# Designing a minibinder against cytochrome c

A largely helical protein surface offers a binder few backbone groups to pair with, so recognition rests mainly on side chains. The site studied here, on a cytochrome c from Gammaproteobacteria, mixed small and hydrophobic residues with polar and charged ones. The chemical problem was to cover the nonpolar parts without leaving the polar groups stranded.

Target sequence: MKNRFLVYLSLTVLLCAGSVSAEDEPNMIGTMGKMQLFLHKLSLSVEADNPKLADFYAHELEENIEAAKRIDEYHDIPVGQLTEAMLVPSFEAFESALESDDPEQIRSRMGELINACNACHQATDYGFIHIQPSESNPYMQSFEPKGD

Starting binder, 63 residues: MSELIKEIEELFEELAKLYGPAALEVFKRMFSEAINLGPDDEQLEKFYDALKVLIKYKEKKNR

This is the structural model for those sequences.
């Protein structure tokens, strides 16, 4: 009885100590890097008027927004809470604009999505990180619609 | 709906004190866009919560 209790307590402590940062919380820098990658490709897809590709990269961006929601804190910043409150609404509005197939609304909502990224950076003393639209295609990838 | 809009507008006075005019203009633009879309109570509640989180963060930073 004592030995099973001691083994149970030791196993519980080891599991709690070992699991906090590796399994349940995404890496902050990696998550922001992926969000930037897919935001850039999404923007290029929108500029090329490629709705199929834009939908694909909107989904990839969404996956990383969901990952950011799982980040509790980074240097005392409540990242997940701010992502849920500040970024998710603008992303949902952008997705709705994609469904409307209205190029002016899609472009407007892309601008507001970028503004939401910057609002969080400015509000948390990371305003020196500024996200902006890019015309450049640095990828070995065409963004123009393919196939007839 | 109008009650929540008034509460959000009241928070802008506090945000102006904490964040200054440039950041406040970004928040106001986000709010204006939400209104123009035909406001959903859920979206406005999320926006209200965002402003409260930012106020709390800045107050904690100033301690």
């Amino acid at each position: 009885m004592k030995n099973r209790f001691l083994v149970y307590l030791s196993l519980t402590v080891l599991l709690c100590a070992g699991s906090v940062s590796a399994e349940d919380e995404p890496n902050m820098i990696g998550t922001m890097g992926k969000m930037q990658l897919f935001l850039h490709k999404l923007s290029l897809s929108v500029e090329a008027d490629n709705p199929k590709l834009a939908d694909f990269y909107a989904h990839e961006l969404e996956e990383n927004i969901e990952a950011a929601k799982r980040i509790d804190e980074y240097h005392d910043i409540p990242v997940g809470q701010l992502t849920e409150a500040m970024l998710v609404p603008s992303f949902e509005a952008f997705e709705s604009a994609l469904e409307s197939d209205d190029p002016e609304q899609i472009r407007s909502r892309m601008g507001e999505l970028i503004n939401a990224c910057n609002a969080c950076h400015q509000a948390t003393d990371y305003g020196f990180i500024h996200i902006q639209p890019s015309e450049s295609n640095p990828y070995m990838q065409s963004f123009e619609p393919k196939g007839d | 709906m109008s009650e929540l809009i008034k509460e959000i507008e009241e928070l802008f006075e506090e945000l102006a004190k904490l964040y200054g005019p440039a950041a406040l203009e970004v928040f106001k633009r986000m709010f204006s866009e939400a209104i123009n879309l035909g406001p959903d109570d859920e979206q406005l509640e999320k926006f209200y919560d965002a402003l409260k989180v930012l106020i709390k963060y800045k107050e904690k930073k100033n301690r």

All structures and outcomes were computed, and none was checked by experiment. Each variant made one change to the binder and was compared with the reference, the best design up to that point.

## 1. Leu54Phe

Leu54, in the binder's third helix, lay against the target's Leu82, Met86 and Ala123. With phenylalanine there, the variant was predicted to match the reference, which was kept. The ring met the same three residues, so its extra bulk apparently fitted but added little.

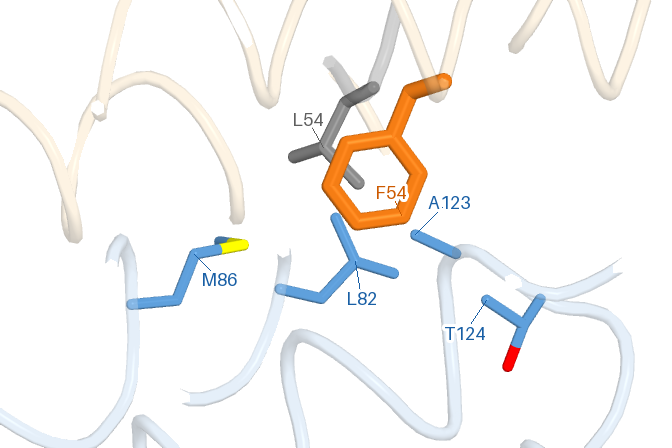
Leu54Phe beside target Leu82, Met86, Ala123 and Thr124, with the old side chain gray, the new one orange and target residues blue. In every panel, a dashed line is a polar contact in that particular model; the text follows the consensus of the predictions, so the two can differ.

## 2. Glu33Val

Glu33, in the binder's second helix, formed a salt bridge with target Arg109 while pressing against the like-charged Glu112. Valine was predicted to favor binding, and this variant became the reference.

Val33 only grazed the target's Pro89, Ser90, Ala93 and Glu112, but binder Ala34 now reached Pro89, and binder Leu37 reached Pro89 and Ala93. Relief of charge repulsion, together with this new packing, probably outweighed the lost salt bridge.

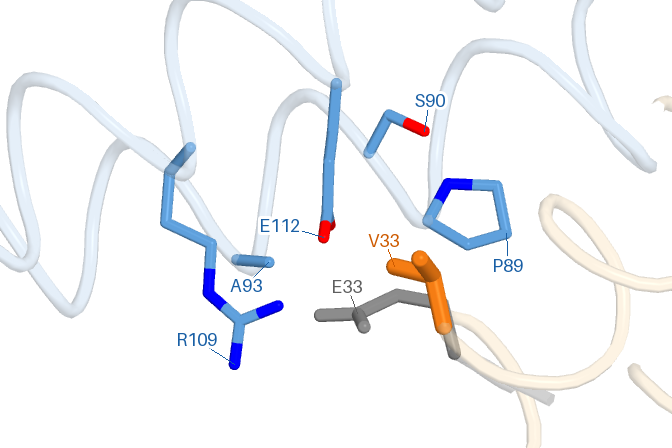
Glu33Val near target Pro89, Ser90, Ala93, Arg109 and Glu112, with the old binder superposed on the new pose.

## 3. Tyr57Phe

Tyr57, in the binder's third helix, touched target Asp76, Ile77, Thr124 and Asp125, and hydrogen-bonded to Asp125 and the Thr124 backbone. With phenylalanine, predicted binding held steady, and the reference stood.

The ring still covered Ile77, Thr124 and Asp125, though both hydrogen bonds disappeared. They may have done little more than replace bonds to water.

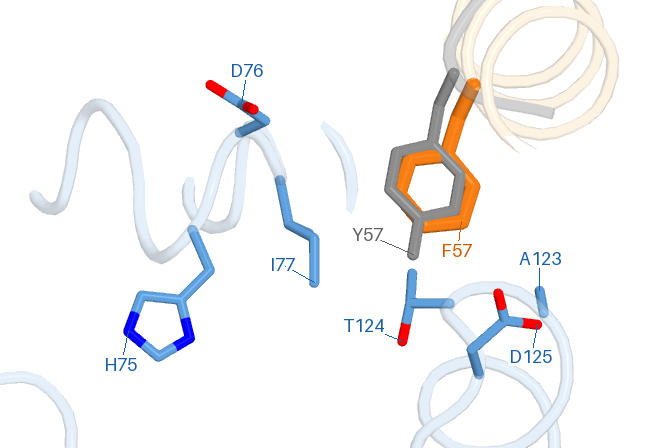
Tyr57Phe among target His75, Asp76, Ile77, Ala123, Thr124 and Asp125.

## 4. Tyr19Asp

From a binder loop, Tyr19 rested on target Ala123 and hydrogen-bonded to its backbone. With aspartate, the modelled hold on the target loosened, and the change was dropped.

Asp19 made no lasting contact, probably because it was too short. Binder Lys58 picked up a bond to the Ala123 backbone, but binder Ala34 and Leu54 lost their contacts with target Pro89 and Leu82, respectively.

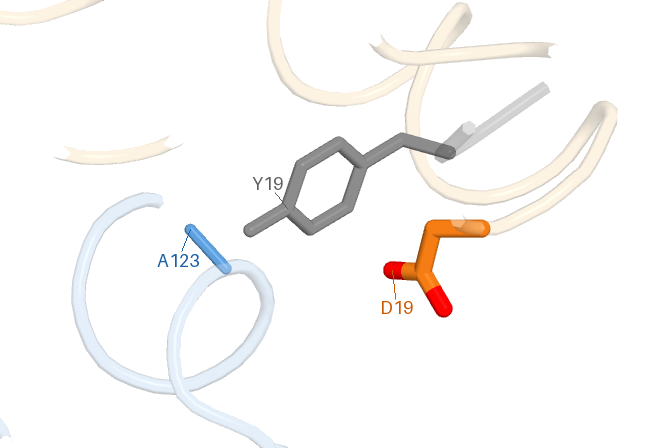
Tyr19Asp beside target Ala123.

## 5. Lys58Pro

Lys58, in the binder's third helix, made a salt bridge with target Asp125. The proline variant was predicted to underperform the reference by a wide margin and was discarded.

No reliable bound arrangement emerged, so its contacts could not be read. Proline lacks both the positive charge and the backbone NH that a helix uses, and either loss could have contributed.

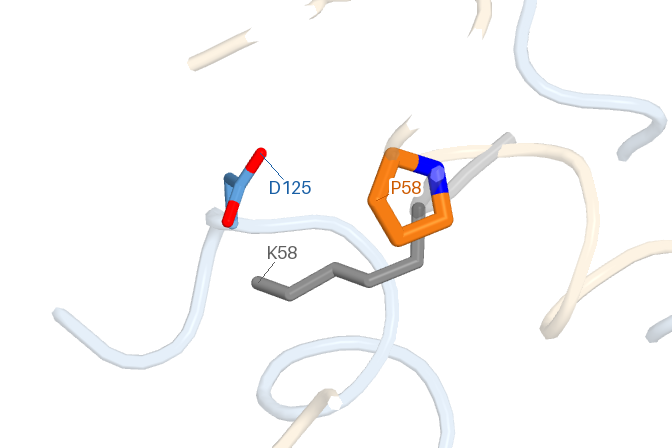
Lys58Pro with target Asp125.

## 6. Leu54Met

In the current reference, binder Leu54 contacted target Leu82 and Ala123. Methionine left the reference as the better predicted binder.

Met54 kept both contacts, but binder Tyr19 lost its bond to the Ala123 backbone and binder Ala34 left target Pro89. Since phenylalanine had been tolerated, a flexible chain may have braced this patch less well than a branched or aromatic one. The local contacts alone did not explain the result.

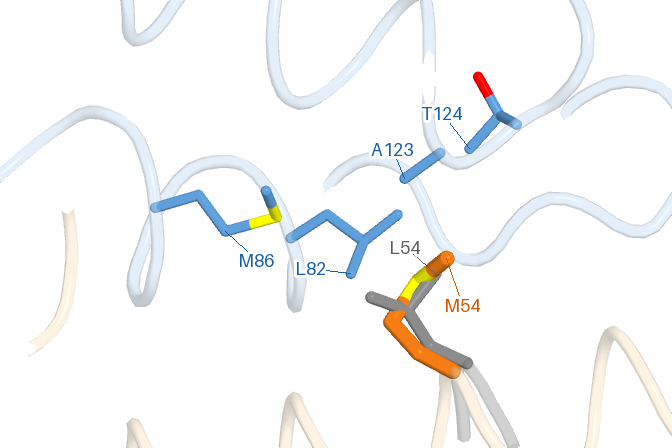
Leu54Met beside target Leu82, Met86, Ala123 and Thr124.

## 7. Val26Arg

Val26, in the binder's second helix, sat against target Ala119. Arginine strongly favored binding in the prediction, and this variant became the reference.

Arg26 hydrogen-bonded to target Asn115 and Gln122, added a backbone-mediated bond with Asn115, and lay along Asn115, Asn118 and Ala119. Elsewhere on the binder, Ala23 met target Gln122, Phe27 met Ala119, and Arg29 formed a salt bridge with Glu112. A polar residue able to bond with Asn115 probably helped seat the whole helix.

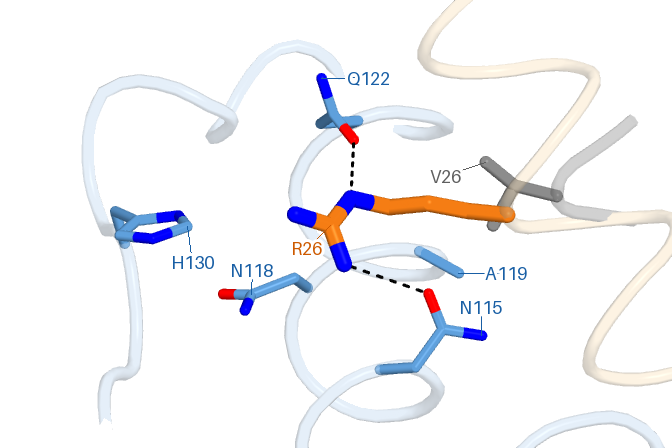
Val26Arg among target Asn115, Asn118, Ala119, Gln122 and His130.

## 8. Ala50Gly

Ala50, in the binder's third helix, only brushed target Gln81, Leu82 and Ala85. With glycine, predicted binding weakened, so alanine stayed.

Gly50 was similarly marginal, while contacts shifted along the second helix and binder Arg26 lost its packing and backbone bond with target Asn115. Glycine tends to destabilize helices, which might account for so distant an effect.

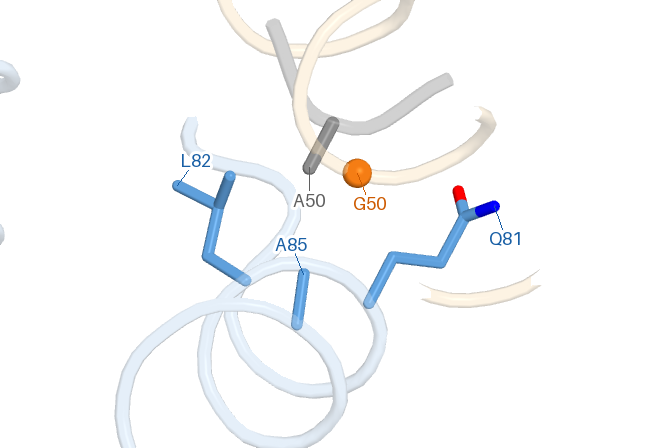
Ala50Gly near target Gln81, Leu82 and Ala85.

## 9. Asn36Asp

Asn36, in the binder's second helix, had no persistent contact with the target. With aspartate, the computed hold was essentially unchanged, and the reference was retained.

Asp36 formed a salt bridge with target Arg109, and binder Leu37 gained contact with target Glu92. An ion pair at the edge of an interface competes with water, which may explain why this one earned so little.

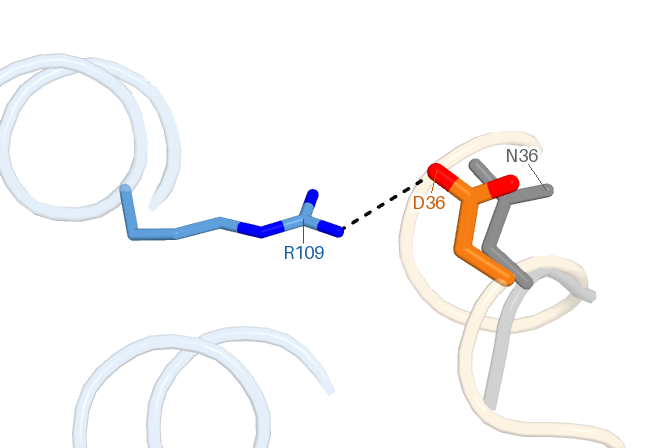
Asn36Asp beside target Arg109.

## 10. Ala50Phe

This change put a large ring in place of binder Ala50, with its faint contacts to target Gln81, Leu82 and Ala85. The variant fell far short of the reference in predicted binding and was set aside.

Phe50 packed against target Leu82, Ala85 and Met86, but binder Arg26 lost both bonds to target Asn115. The ring probably wedged the binder out of position, gaining local contacts at the expense of the overall fit.

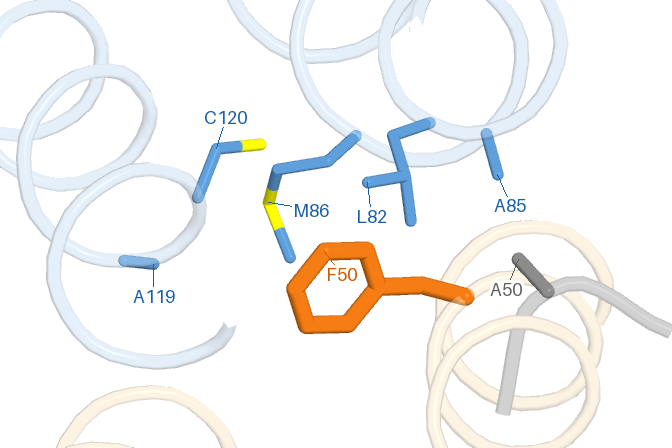
Ala50Phe among target Leu82, Ala85, Met86, Ala119 and Cys120.

## 11. Leu37Met

Leu37, in the binder's second helix, covered target Pro89 and Ala93. The methionine variant was expected to bind about as well as the reference and did not replace it.

Met37 kept Ala93 and traded Pro89 for Glu92, suggesting that this edge accepted nonpolar chains of different shapes.

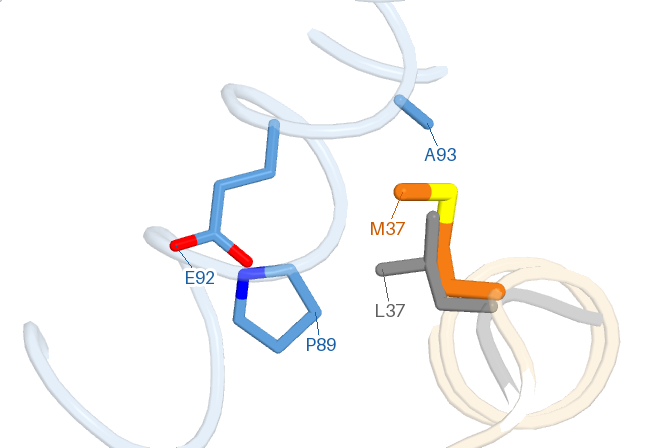
Leu37Met near target Pro89, Glu92 and Ala93.

## 12. Arg29Phe

Arg29, in the binder's second helix, paired with target Glu112 and both touched and hydrogen-bonded to Asn115. Phenylalanine was predicted to disfavor binding heavily and was not kept.

The ring merely leaned on Glu112, and binder Arg26 also lost its bonds to Asn115. A group with neither charge nor hydrogen-bond donors apparently undid the polar network around it.

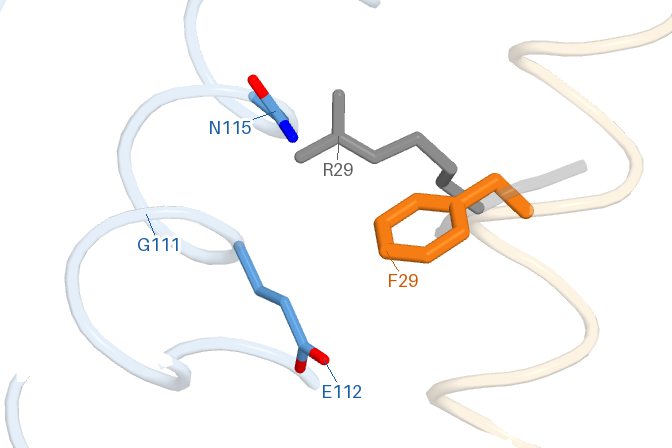
Arg29Phe beside target Gly111, Glu112 and Asn115.

## 13. Met30Trp

Met30, in the binder's second helix, nestled among target Met86, Ala116 and Ala119. With tryptophan, modelled binding weakened sharply, so methionine stayed.

Trp30 retained only Ala119, and the bonds from binder Arg26 to target Asn115 were lost. The rigid indole was probably too large for a space that slender methionine could follow.

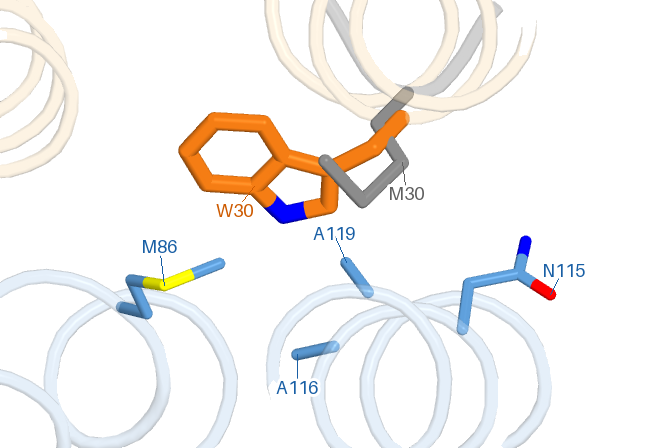
Met30Trp near target Met86, Asn115, Ala116 and Ala119, with the old binder superposed on the new pose.

## 14. Arg26Ser

Binder Arg26 bonded to target Asn115 and Gln122 and lay across Asn115, Asn118 and Ala119. With serine, the predicted hold was about the same, and the reference kept arginine.

Ser26 preserved just the two bonds to Asn115. Some packing along the second helix was lost, while binder Phe47, Ala50 and Leu51 gained contact with target Met86. This suggested that bonding to Asn115 mattered more than arginine's charge or length, although the new packing may have compensated.

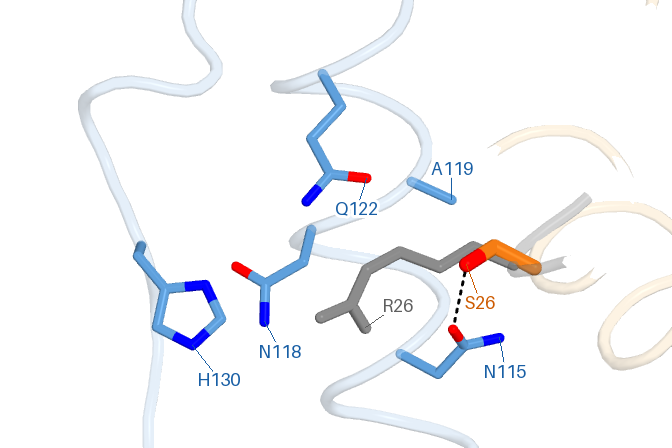
Arg26Ser among target Asn115, Asn118, Ala119, Gln122 and His130.

## 15. Arg29Gln

This change removed the charge from binder Arg29, the partner of target Glu112 and Asn115. The glutamine variant underperformed the reference in the prediction and was not adopted.

Gln29 kept the hydrogen bond and packing with Asn115 but lost the salt bridge, and binder Ala23, Phe27 and Val33 each lost a contact. The setback was milder than with phenylalanine, consistent with both the hydrogen bond and the charge contributing.

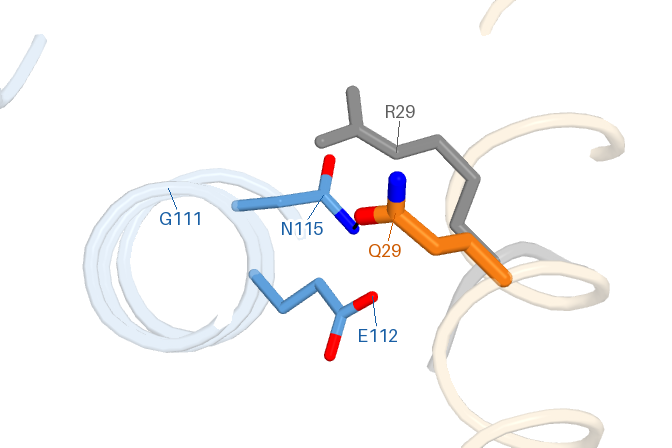
Arg29Gln beside target Gly111, Glu112 and Asn115.

## 16. Tyr19Asn

Here a neutral amide replaced binder Tyr19, which packed and hydrogen-bonded at target Ala123. The reference remained the better predicted binder.

Asn19 scarcely reached target Gln122 and Ala123, and binder Tyr57 lost its packing on target Asp125. Since aspartate had also fared worse, the common problem was probably the loss of tyrosine's reach and ring rather than charge.

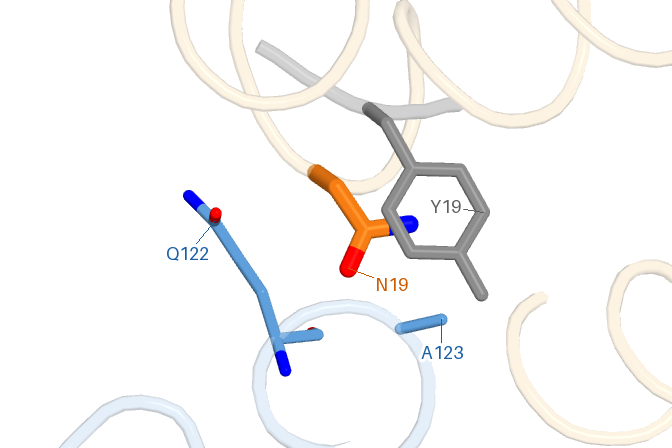
Tyr19Asn near target Gln122 and Ala123.

## What the target wants

The best design carried Glu33Val and Val26Arg. It was predicted to bind far better than the starting design, with a confidently modelled interface.

Best binder sequence: MSELIKEIEELFEELAKLYGPAALERFKRMFSVAINLGPDDEQLEKFYDALKVLIKYKEKKNR

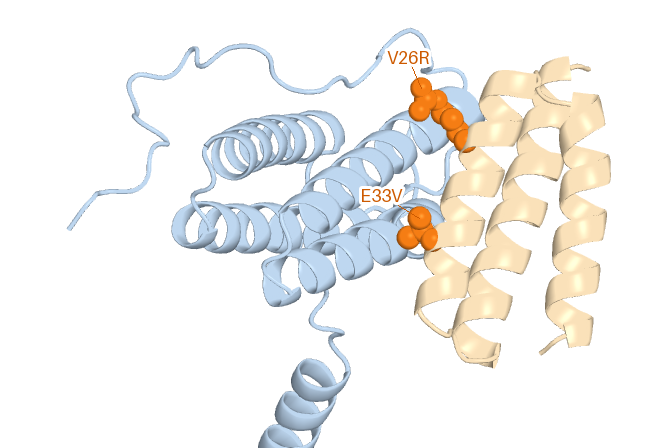
The whole final complex, with the target pale blue, the binder pale orange and the side chains that differ from the start as orange spheres.

The predictions favored a polar anchor on the binder's second helix. Position 26 suited a hydrogen-bond partner for target Asn115, either arginine or serine. Position 29 did best with arginine, which engaged both Asn115 and Glu112, while position 33, also near Glu112, preferred valine to an acid.

Around that anchor, the predictions favored nonpolar side chains of fitting size: methionine at binder position 30, alanine at 50, and leucine or phenylalanine at 54 against target Leu82, Met86 and Ala123. Tyrosine at binder position 19 supplied the reach to Ala123, and lysine at 58 paired with target Asp125. The edges were more forgiving, accepting either aromatic tested at binder position 57, leucine or methionine at 37, and asparagine or aspartate at 36.

The predictions argued against large rings at binder positions 29, 30 and 50, short polar residues at 19, methionine at 54, and helix-disrupting glycine at 50 or proline at 58. New contacts did not guarantee better predicted binding, particularly when they came at the cost of the bonds to target Asn115.